The binder in these notes, a nanobody, covered a patch of beta strands and adjoining loops on Hfq, an RNA chaperone from Enterococcus. Exposed leucines and threonines lay across this surface, with lysines around its edges.

Target sequence: MENRTTERQKAFRPKRPVKRMPNQRELLERKKGQLVKVAFLDGKMVTGTLLEIGKYECLLAVKEKEQPVIVYKHAIKYLY

Starting nanobody sequence: QVQLQESGGGLVQPGGSLRLSCAASGSGSTFDPMGWYRQDPGKGRELVALITFAGQTVYAGSVKGRFTISRDNAKNTVYLEMSSLKPEDTAVYYCNAAIEVGGDRPGSFWGQGTQVTVSS

Modelled complex:
């Protein structure tokens, strides 16, 4: 059973599939181990190292704190 | 201008050891965090280990117990002690260091990479 043909047909194929946008978890995973700035819904901003990413929370190392801070995802407006 | 200088890569036999060093310069501020990533051909960079200025560490599961990250804050230098090396540890290892740049924006800087090859 051979998939090769001696004649090539011009076939119109659909365009490449629509690019799948990364979900929120995928975007966060790209930031793991990186210094980020987190904007909270209350307007405060904090800079820290994204140490770990859980289902509902992140662990953030903040320079002014001796212990990592638990940051709940639902309180985040955006980060970069 | 921030510069990262890596050293310590090379060829070792399985079970061997290497020590990587990365010195960061060109800023009057503290680098936080500092760490090591590695990249196989055709793959993206993956975190190997990081260390914060306060000494908090994170390791990839595949290296935990075999690799130790440390830093000398006075020299802005990070070290990776690699032991019990396996062929799958073969990769280009990149130093990474972060600092806030003008306007309090996070900045991330990378070294040129150092090759580690674990082969019989």
């Amino acid at each position: 059973m051979e998939n090769r043909t001696t004649e090539r047909q011009k076939a119109f194929r659909p365009k490449r599939p629509v690019k799948r946008m990364p979900n929120q978890r995928e975007l966060l995973e790209r930031k793991k181990g990186q210094l980020v700035k987190v904007a909270f819904l209350d307007g405060k901003m904090v800079t820290g190292t994204l140490l770990e990413i859980g289902k509902y929370e992140c662990l953030l190392a903040v320079k002014e704190k001796e212990q990592p801070v638990i940051v709940y995802k639902h309180a985040i407006k955006y980060l970069y | 201008q921030v510069q990262l200088q890596e050293s310590g890569g090379g060829l070792v036999q399985p079970g061997g050891s290497l020590r990587l060093s990365c010195a960061a310069s060109g800023s009057g501020s503290t680098f936080d965090p500092m760490g090591w990533y590695r990249q196989d051909p055709g793959k993206g960079r993956e975190l190997v280990a990081l260390i914060t200025f306060a000494g908090q560490t994170v390791y990839a599961g595949s290296v935990k117990g075999r690799f130790t990250i440390s830093r000398d804050n006075a020299k802005n230098t990070v070290y990776l002690e690699m032991s019990s090396l396996k062929p799958e540890d073969t990769a280009v290892y990149y130093c990474n260091a972060a600092i806030e740049v003008g306007g309090d924006r996070p900045g991330s800087f990378w070294g040129q990479g150092t090759q580690v090859t674990v082969s019989s």

Residues are numbered sequentially along each chain, rather than by an antibody convention. Every structure described here, and every gain, loss or lack of change in binding, was estimated by computation rather than measured.

In the starting model, the target's Leu35 was surrounded by the binder's Pro33 from CDR1 and Ala98 and Pro106 from CDR3. CDR2 lay over the target's Gly33, Leu51 and Pro68. The binder's Tyr37, Gln56, Glu100 and Asp104 formed hydrogen bonds to the target's Gln34, Glu66, Thr47 and Lys37, respectively. Below, substituted residues always belong to the binder, and the residues they touch belong to Hfq.

The first design changed Asp32 to Asn, Pro33 to Lys and Pro106 to Ser. Asp32 had grazed Leu35 and Thr49, Pro33 had rested on both, and Pro106 had covered Leu35, Val36, Lys37 and Tyr80. It scored below the starting design. No reliable pose emerged, but replacing two nonpolar rings with polar side chains may have weakened the packing around Leu35.

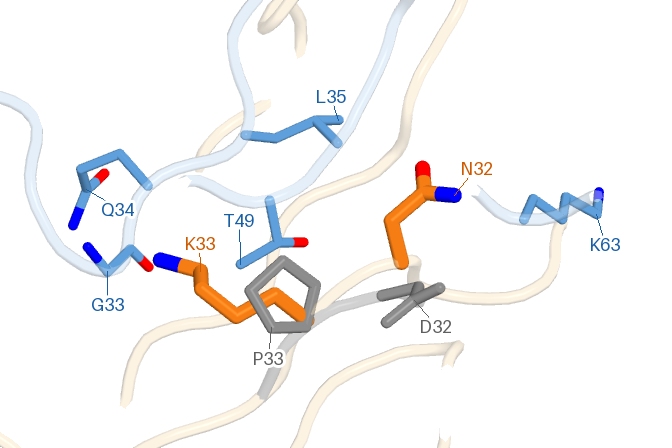
Pro33 to Lys and Asp32 to Asn on the earlier pose near Leu35 and Thr49, with old side chains gray, new ones orange and target residues blue. Throughout, dashed lines are the polar contacts of just the one model drawn; the text follows the consensus of the predictions, so the two can differ.

Next came Thr52 to Arg, Ala98 to Ser and Pro106 to Gln. Thr52, in CDR2, had brushed Leu51 and Ala61, while Ala98 and Pro106 shared Leu35. Predicted affinity was lower, and the binder's placement was uncertain. All three substitutions brought more polar groups toward nonpolar surface, a plausible cost.

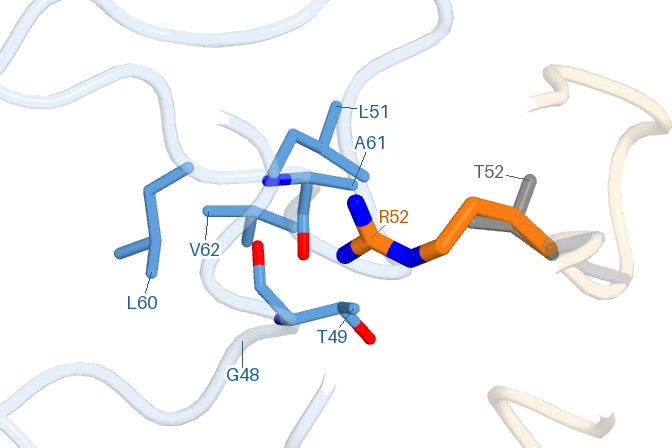
Thr52 to Arg on the earlier pose, near the target's Thr49, Leu51 and Ala61.

Another design paired Pro106 to Ile, over the strand bearing Leu35, with Ser108 to Glu, at a CDR3 position that only skimmed Gln34. The pair was predicted to diminish binding. Without a dependable model of the complex, the contacts offered no explanation.

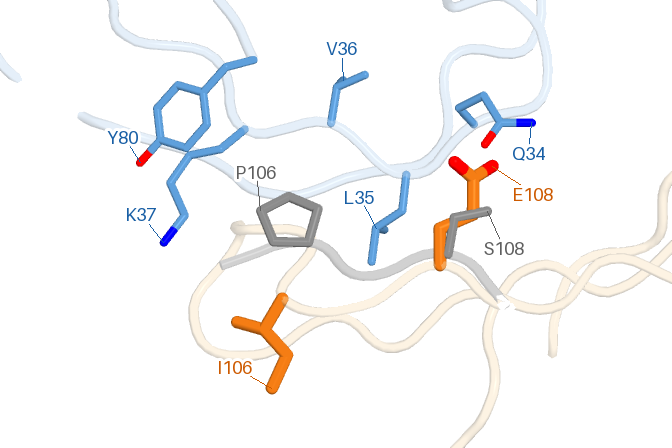
Pro106 to Ile and Ser108 to Glu on the earlier pose, near the target's Gln34, Leu35 and Lys37.

Ala98 to Phe was combined with Ser108 to Gln, replacing small residues beside Leu35 and Gln34, respectively. The design scored about level with the start. Phe98 reached Gln34 as well as Leu35, and Gln108 remained peripheral, so the added contact brought no evident benefit.

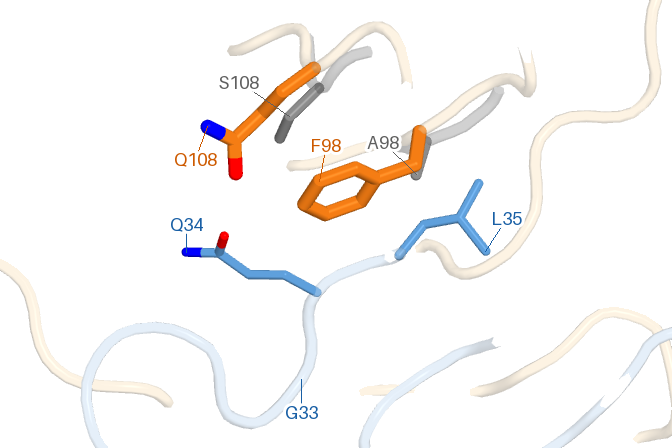
Ala98 to Phe and Ser108 to Gln beside the target's Gln34 and Leu35.

The following design carried Gln56 to Asn, Ile99 to Val and Pro106 to Ile. Gln56 had bonded to the Glu66 backbone and leaned on Pro68, Ile99 had lightly touched Leu35, and Pro106 had spanned Leu35 to Lys37 and Tyr80. It scored below the start. Its pose was too uncertain to show which substitution mattered.

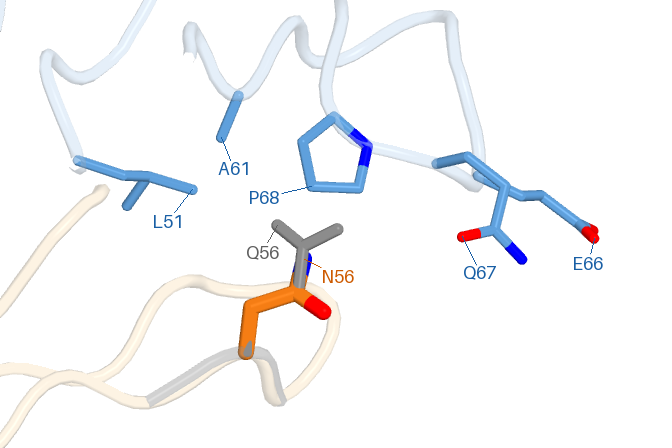
Gln56 to Asn on the earlier pose, near the target's Leu51, Glu66 and Pro68.

Pro106 to Ile was then paired with Ser108 to Thr, again at the Leu35 strand and the fringe near Gln34. Predicted affinity was essentially unchanged. Ile106 kept Leu35, Val36 and Lys37 but not Tyr80, and Thr108 made no lasting contact. The backbone hydrogen bond to Lys37 passed from the binder's Asp104 to its Gly103, and Asp104 bonded to Tyr80 instead, apparently an even trade.

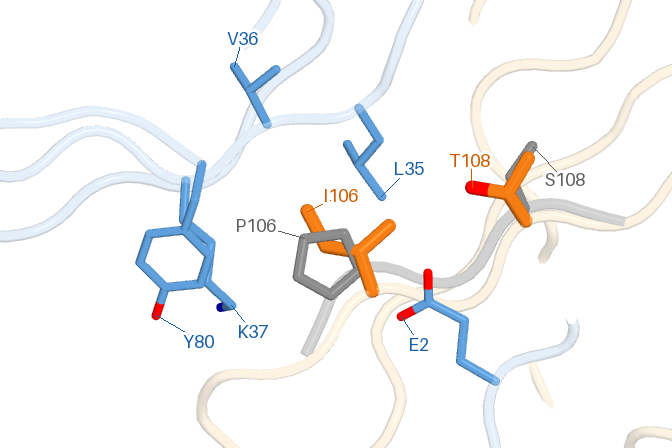
Pro106 to Ile and Ser108 to Thr near the target's Leu35, Lys37 and Tyr80, with the old binder laid onto the new pose.

Asn96 to Glu and Gly103 to Gln altered residues that had made only glancing contact with Gln34 and Lys37, respectively. Together they were predicted to diminish binding, and the pose was unresolved. Glycine allows backbone angles that other residues resist, so losing it may have disturbed CDR3.

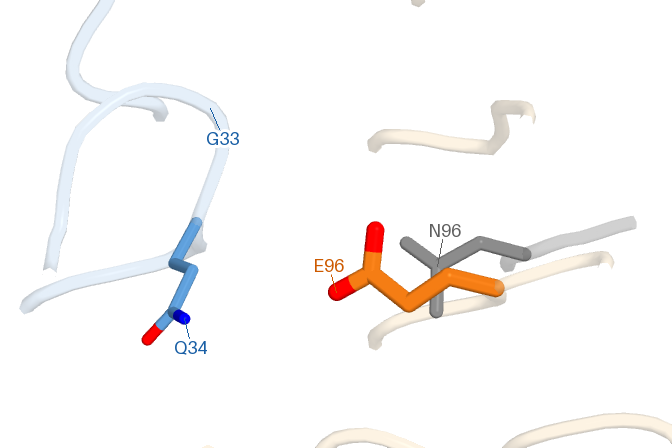
Asn96 to Glu near the target's Gly33 and Gln34.

The next substitutions were Asp32 to Met, Glu100 to Gly and Asp104 to His. Asp32 had lain at the edge of Leu35 and Thr49, Glu100 had rested against Thr47 and hydrogen-bonded to it, and the Asp104 backbone had bonded to Lys37. Predicted affinity was lower, with no trustworthy pose. Removing three acidic side chains from a binder facing lysines was one possible reason.

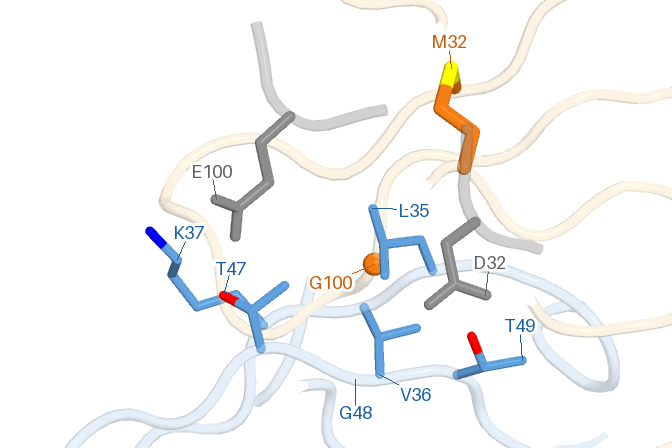
Glu100 to Gly and Asp32 to Met on the earlier pose, near the target's Lys37, Thr47 and Thr49.

Arg105 to Asn and Pro106 to Thr changed neighbors in CDR3, the first just reaching Lys37 and the second covering the Leu35 strand and Tyr80. The design scored much like the start. Its placement was doubtful, however, so this was weak evidence that the interface tolerated either residue.

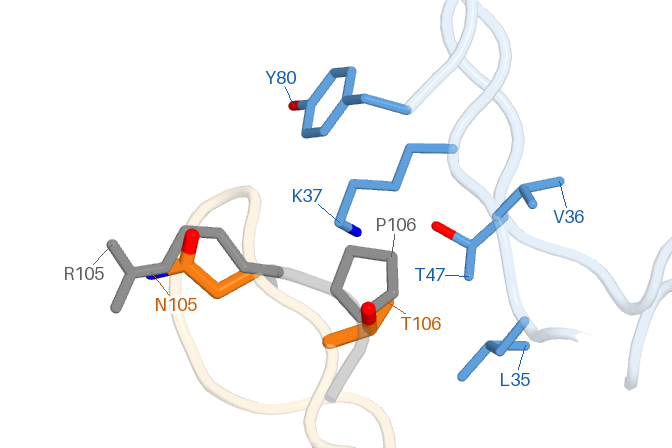
Pro106 to Thr and Arg105 to Asn near the target's Leu35, Lys37 and Tyr80.

Thr52 to Glu, at the margin of Leu51 and Ala61, came with Pro106 to Phe, over Leu35 and Val36. This combination scored below the start and could not be placed reliably. A charge beside nonpolar residues or an oversized ring could each have been responsible.

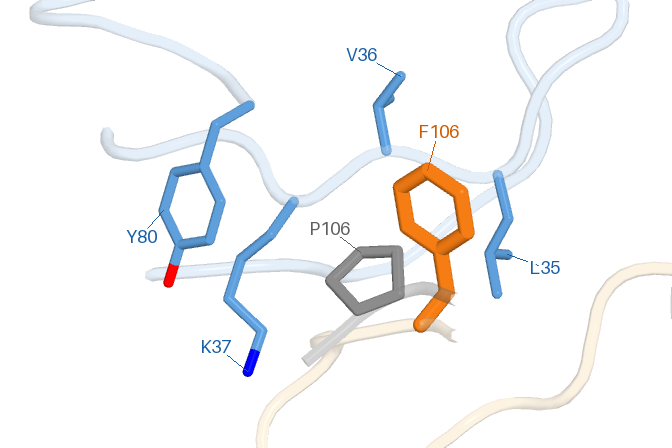
Pro106 to Phe on the earlier pose, near the target's Leu35, Val36, Lys37 and Tyr80.

Pro106 to Ile was then made alone, replacing the ring that touched Leu35, Val36, Lys37 and Tyr80. Predicted affinity held steady. Isoleucine retained the first three partners, while the Tyr80 contact and the backbone bond from the binder's Asp104 to Lys37 disappeared. Its nonpolar side chain seemed an adequate stand-in, which suggested that the earlier losses with Ile106 depended on the accompanying substitutions.

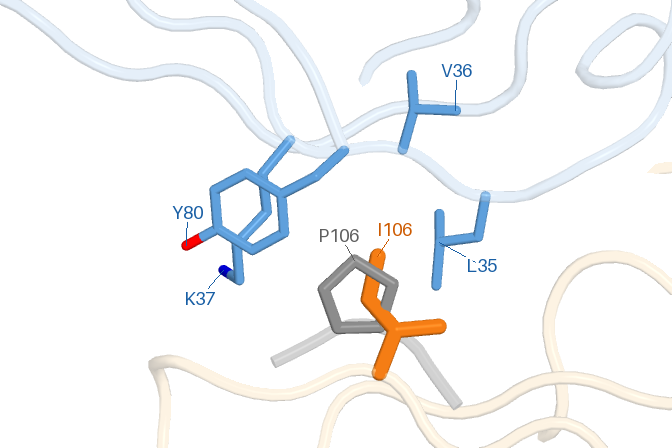
Pro106 to Ile against the target's Leu35, Val36, Lys37 and Tyr80.

Ala54 to Asn changed a CDR2 residue that had no persistent contact with Hfq. The substitution was predicted to boost binding, and this became the best design so far. Asn54 formed hydrogen bonds to the backbone of Lys63 and Lys65. Its amide could evidently engage a target loop that alanine's methyl group could not, probably anchoring this end of the interface.

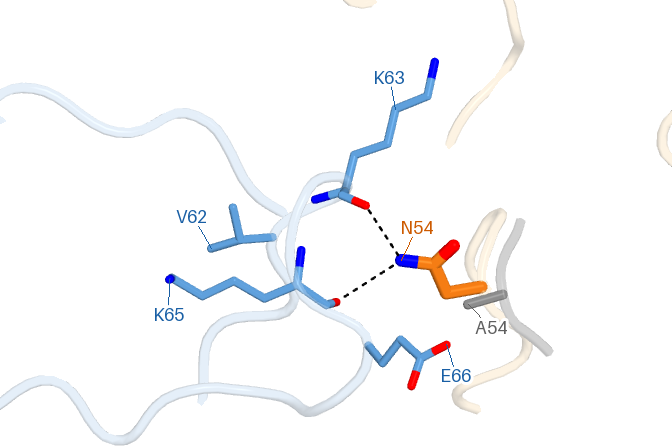
Ala54 to Asn beside the target's Val62, Lys63, Lys65 and Glu66.

With Asn54 retained, the next design added Gln56 to Asn, Val58 to Leu and Pro106 to Ile. In that background Gln56 had touched Leu51 and Pro68 and bonded to the Glu66 backbone, Val58 had met Leu51, and Pro106 had met Leu35 and Val36. It scored far above the best design so far, and all three substitutions were kept.

Asn56 gave up the hydrogen bond but stayed against Leu51 and Pro68, Leu58 turned to Lys32, and Ile106 extended to Lys37. Elsewhere, the binder's Asp32, Thr52 and Glu100 gained contact with Lys63, Ala61 and Lys37, respectively. Such scattered gains suggested a closer overall fit, although no single substitution could be credited. Notably, Asn56 and Ile106 had appeared together in a lower-scoring design, so their company mattered.

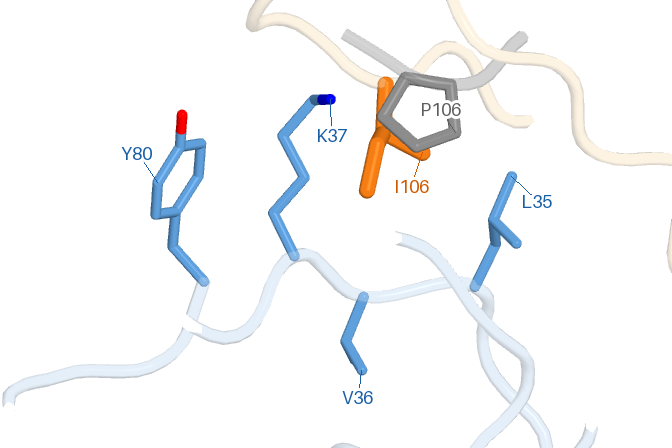
Pro106 to Ile beside the target's Leu35, Val36 and Lys37.

Pro33 to Val and Arg105 to Gly followed. Pro33 had rested on Leu35 and Thr49, and Arg105 had merely grazed Lys37. Predicted affinity was higher, and both were carried forward. Val33 kept only Thr49, while the binder's Asp32 settled against Leu35 and formed a salt bridge with Lys63. Gly105 stayed marginal. Removing proline may have let CDR1 adjust, and removing arginine may have eased repulsion from Lys37, but the two effects were not separated.

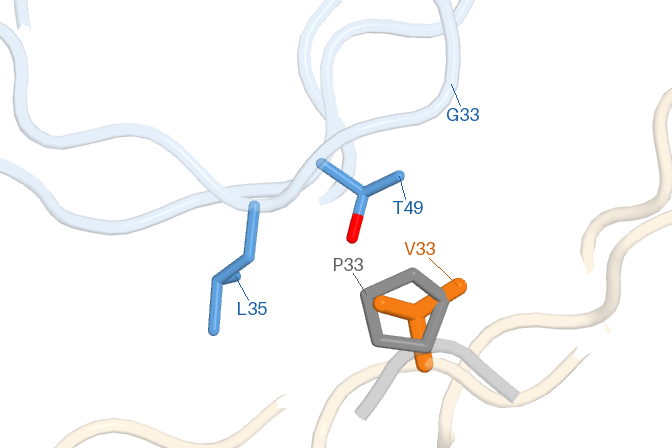
Pro33 to Val near the target's Gly33, Leu35 and Thr49.

The next design introduced Phe53 to Glu, Glu100 to Thr and Asp104 to Trp. Phe53, in CDR2, had lain against Lys63. Glu100 had held a salt bridge with Lys37 and a hydrogen bond with Thr47, and the Asp104 backbone had bonded to Tyr80. The design scored far below the best design so far.

Glu53 formed a salt bridge with Lys63 and Trp104 reached Met45, but Thr100 hardly engaged the target. The binder's Thr30 and Asp32 lost contacts with Lys63, and its Thr52 left Ala61. The new ion pair apparently could not repay these losses.

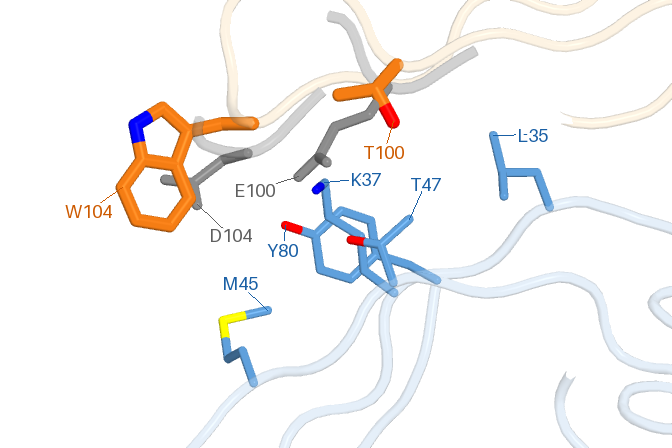
Glu100 to Thr and Asp104 to Trp near the target's Lys37, Met45, Thr47 and Tyr80.

Phe53 to Glu was also combined with Glu100 to Val, replacing the same partners of Lys63 and of Lys37 and Thr47 while keeping Asp104. Predicted affinity was again much lower. Glu53 paired with Lys63, Val100 only skimmed Leu35 and Thr47, and the same contacts of the binder's Thr30, Asp32 and Thr52 vanished. Its Leu50 and Leu58 gained Thr49 and Leu51, to no avail. A large drop therefore did not require Trp104. Lys63 may prefer a ring along its hydrocarbon stem, or Lys37 may need its acidic partner, or both.

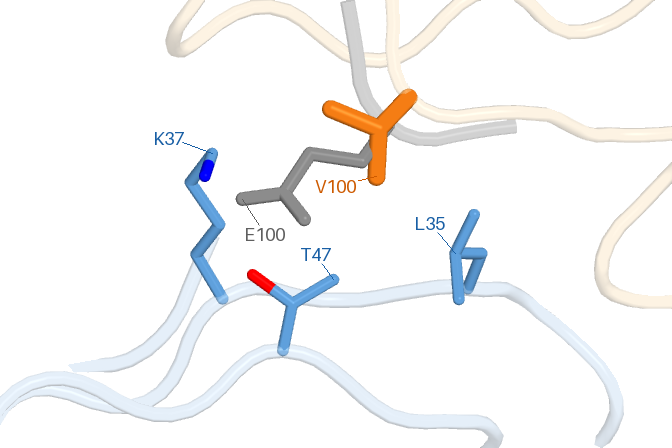
Glu100 to Val near the target's Leu35, Lys37 and Thr47.

Ala98 to Leu, made alone, enlarged a side chain that sat against Leu35. It was predicted to diminish binding sharply. Leu98 touched both Gln34 and Leu35, but the binder's Ile106 lost Val36 and Lys37, and its Asp104 lost the bond to Tyr80. Leucine probably displaced the rest of CDR3. Size alone was not the explanation, since Phe98 had been tolerated alongside Gln108 in the starting background; side-chain shape or the remodelled loop may have made the difference.

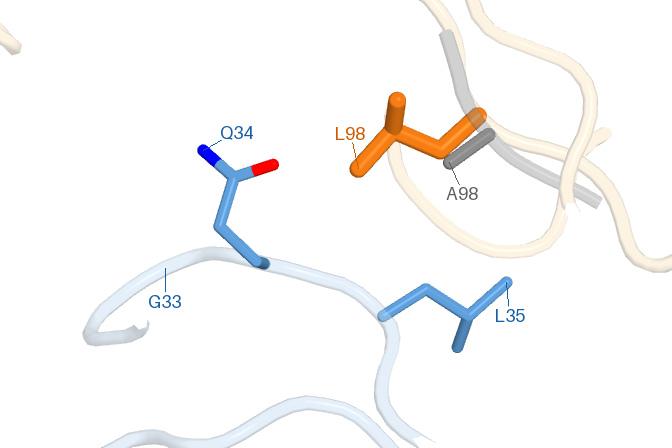
Ala98 to Leu beside the target's Gly33, Gln34 and Leu35.

Val33 to Pro, Asn54 to Ala and Leu58 to Val restored three starting residues. Val33 had touched Thr49, Asn54 had bonded to the backbone of Lys63 and Lys65, and Leu58 had touched Lys32. The design scored well below the best design so far. Pro33 regained Leu35 and Val58 regained Leu51, but Ala54 made no stable contact. The binder's Thr30 lost its bond to Lys63, and Asp32 lost packing against Leu35 and Lys63. A weaker hold on the Lys63 loop was the likely cost, consistent with the earlier gain from Asn54 alone.

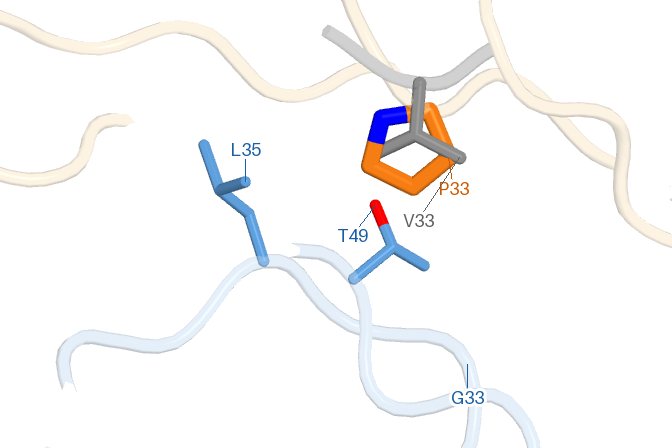
Val33 to Pro near the target's Gly33, Leu35 and Thr49.

The best design overall thus carried Pro33 to Val, Ala54 to Asn, Gln56 to Asn, Val58 to Leu, Arg105 to Gly and Pro106 to Ile. Its predicted affinity was far higher than that of the start, and its interface was modelled with confidence.

Final nanobody sequence: QVQLQESGGGLVQPGGSLRLSCAASGSGSTFDVMGWYRQDPGKGRELVALITFNGNTLYAGSVKGRFTISRDNAKNTVYLEMSSLKPEDTAVYYCNAAIEVGGDGIGSFWGQGTQVTVSS

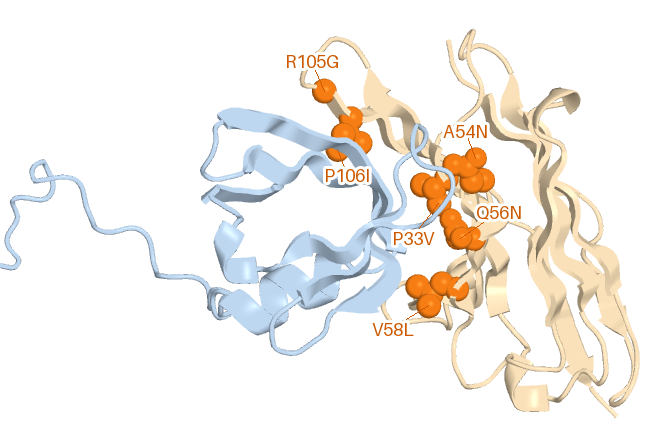
The final complex, with Hfq pale blue, the nanobody pale orange and side chains that differ from the start shown as orange spheres.

Taken together, the predictions favored a binder that held both the target's Lys63 loop and its Leu35 strand. At the loop, the clearest single gain came from an amide at binder position 54 bonding to the target's backbone. Lys63 itself was best served by the ring of Phe53, the acid of Asp32 and the backbone of Thr30. At the strand, the favored binder residues were a small Ala98, an aliphatic Ile106 and an acidic Glu100 reaching Lys37 and Thr47, with the backbones of Gly103 and Asp104 bonding to Lys37 and Tyr80. The binder's Val33, Thr52, Asn56 and Leu58 completed the cover over Thr49, Ala61, Leu51, Pro68 and Lys32, though their individual contributions were not isolated.

The predictions argued against leucine at binder position 98 and against replacing Phe53 and Glu100 together. More tentatively, they disfavored charged side chains at positions 33 and 52. On this surface, a new contact was of little predicted value when it came at the expense of those around Lys63 or Lys37.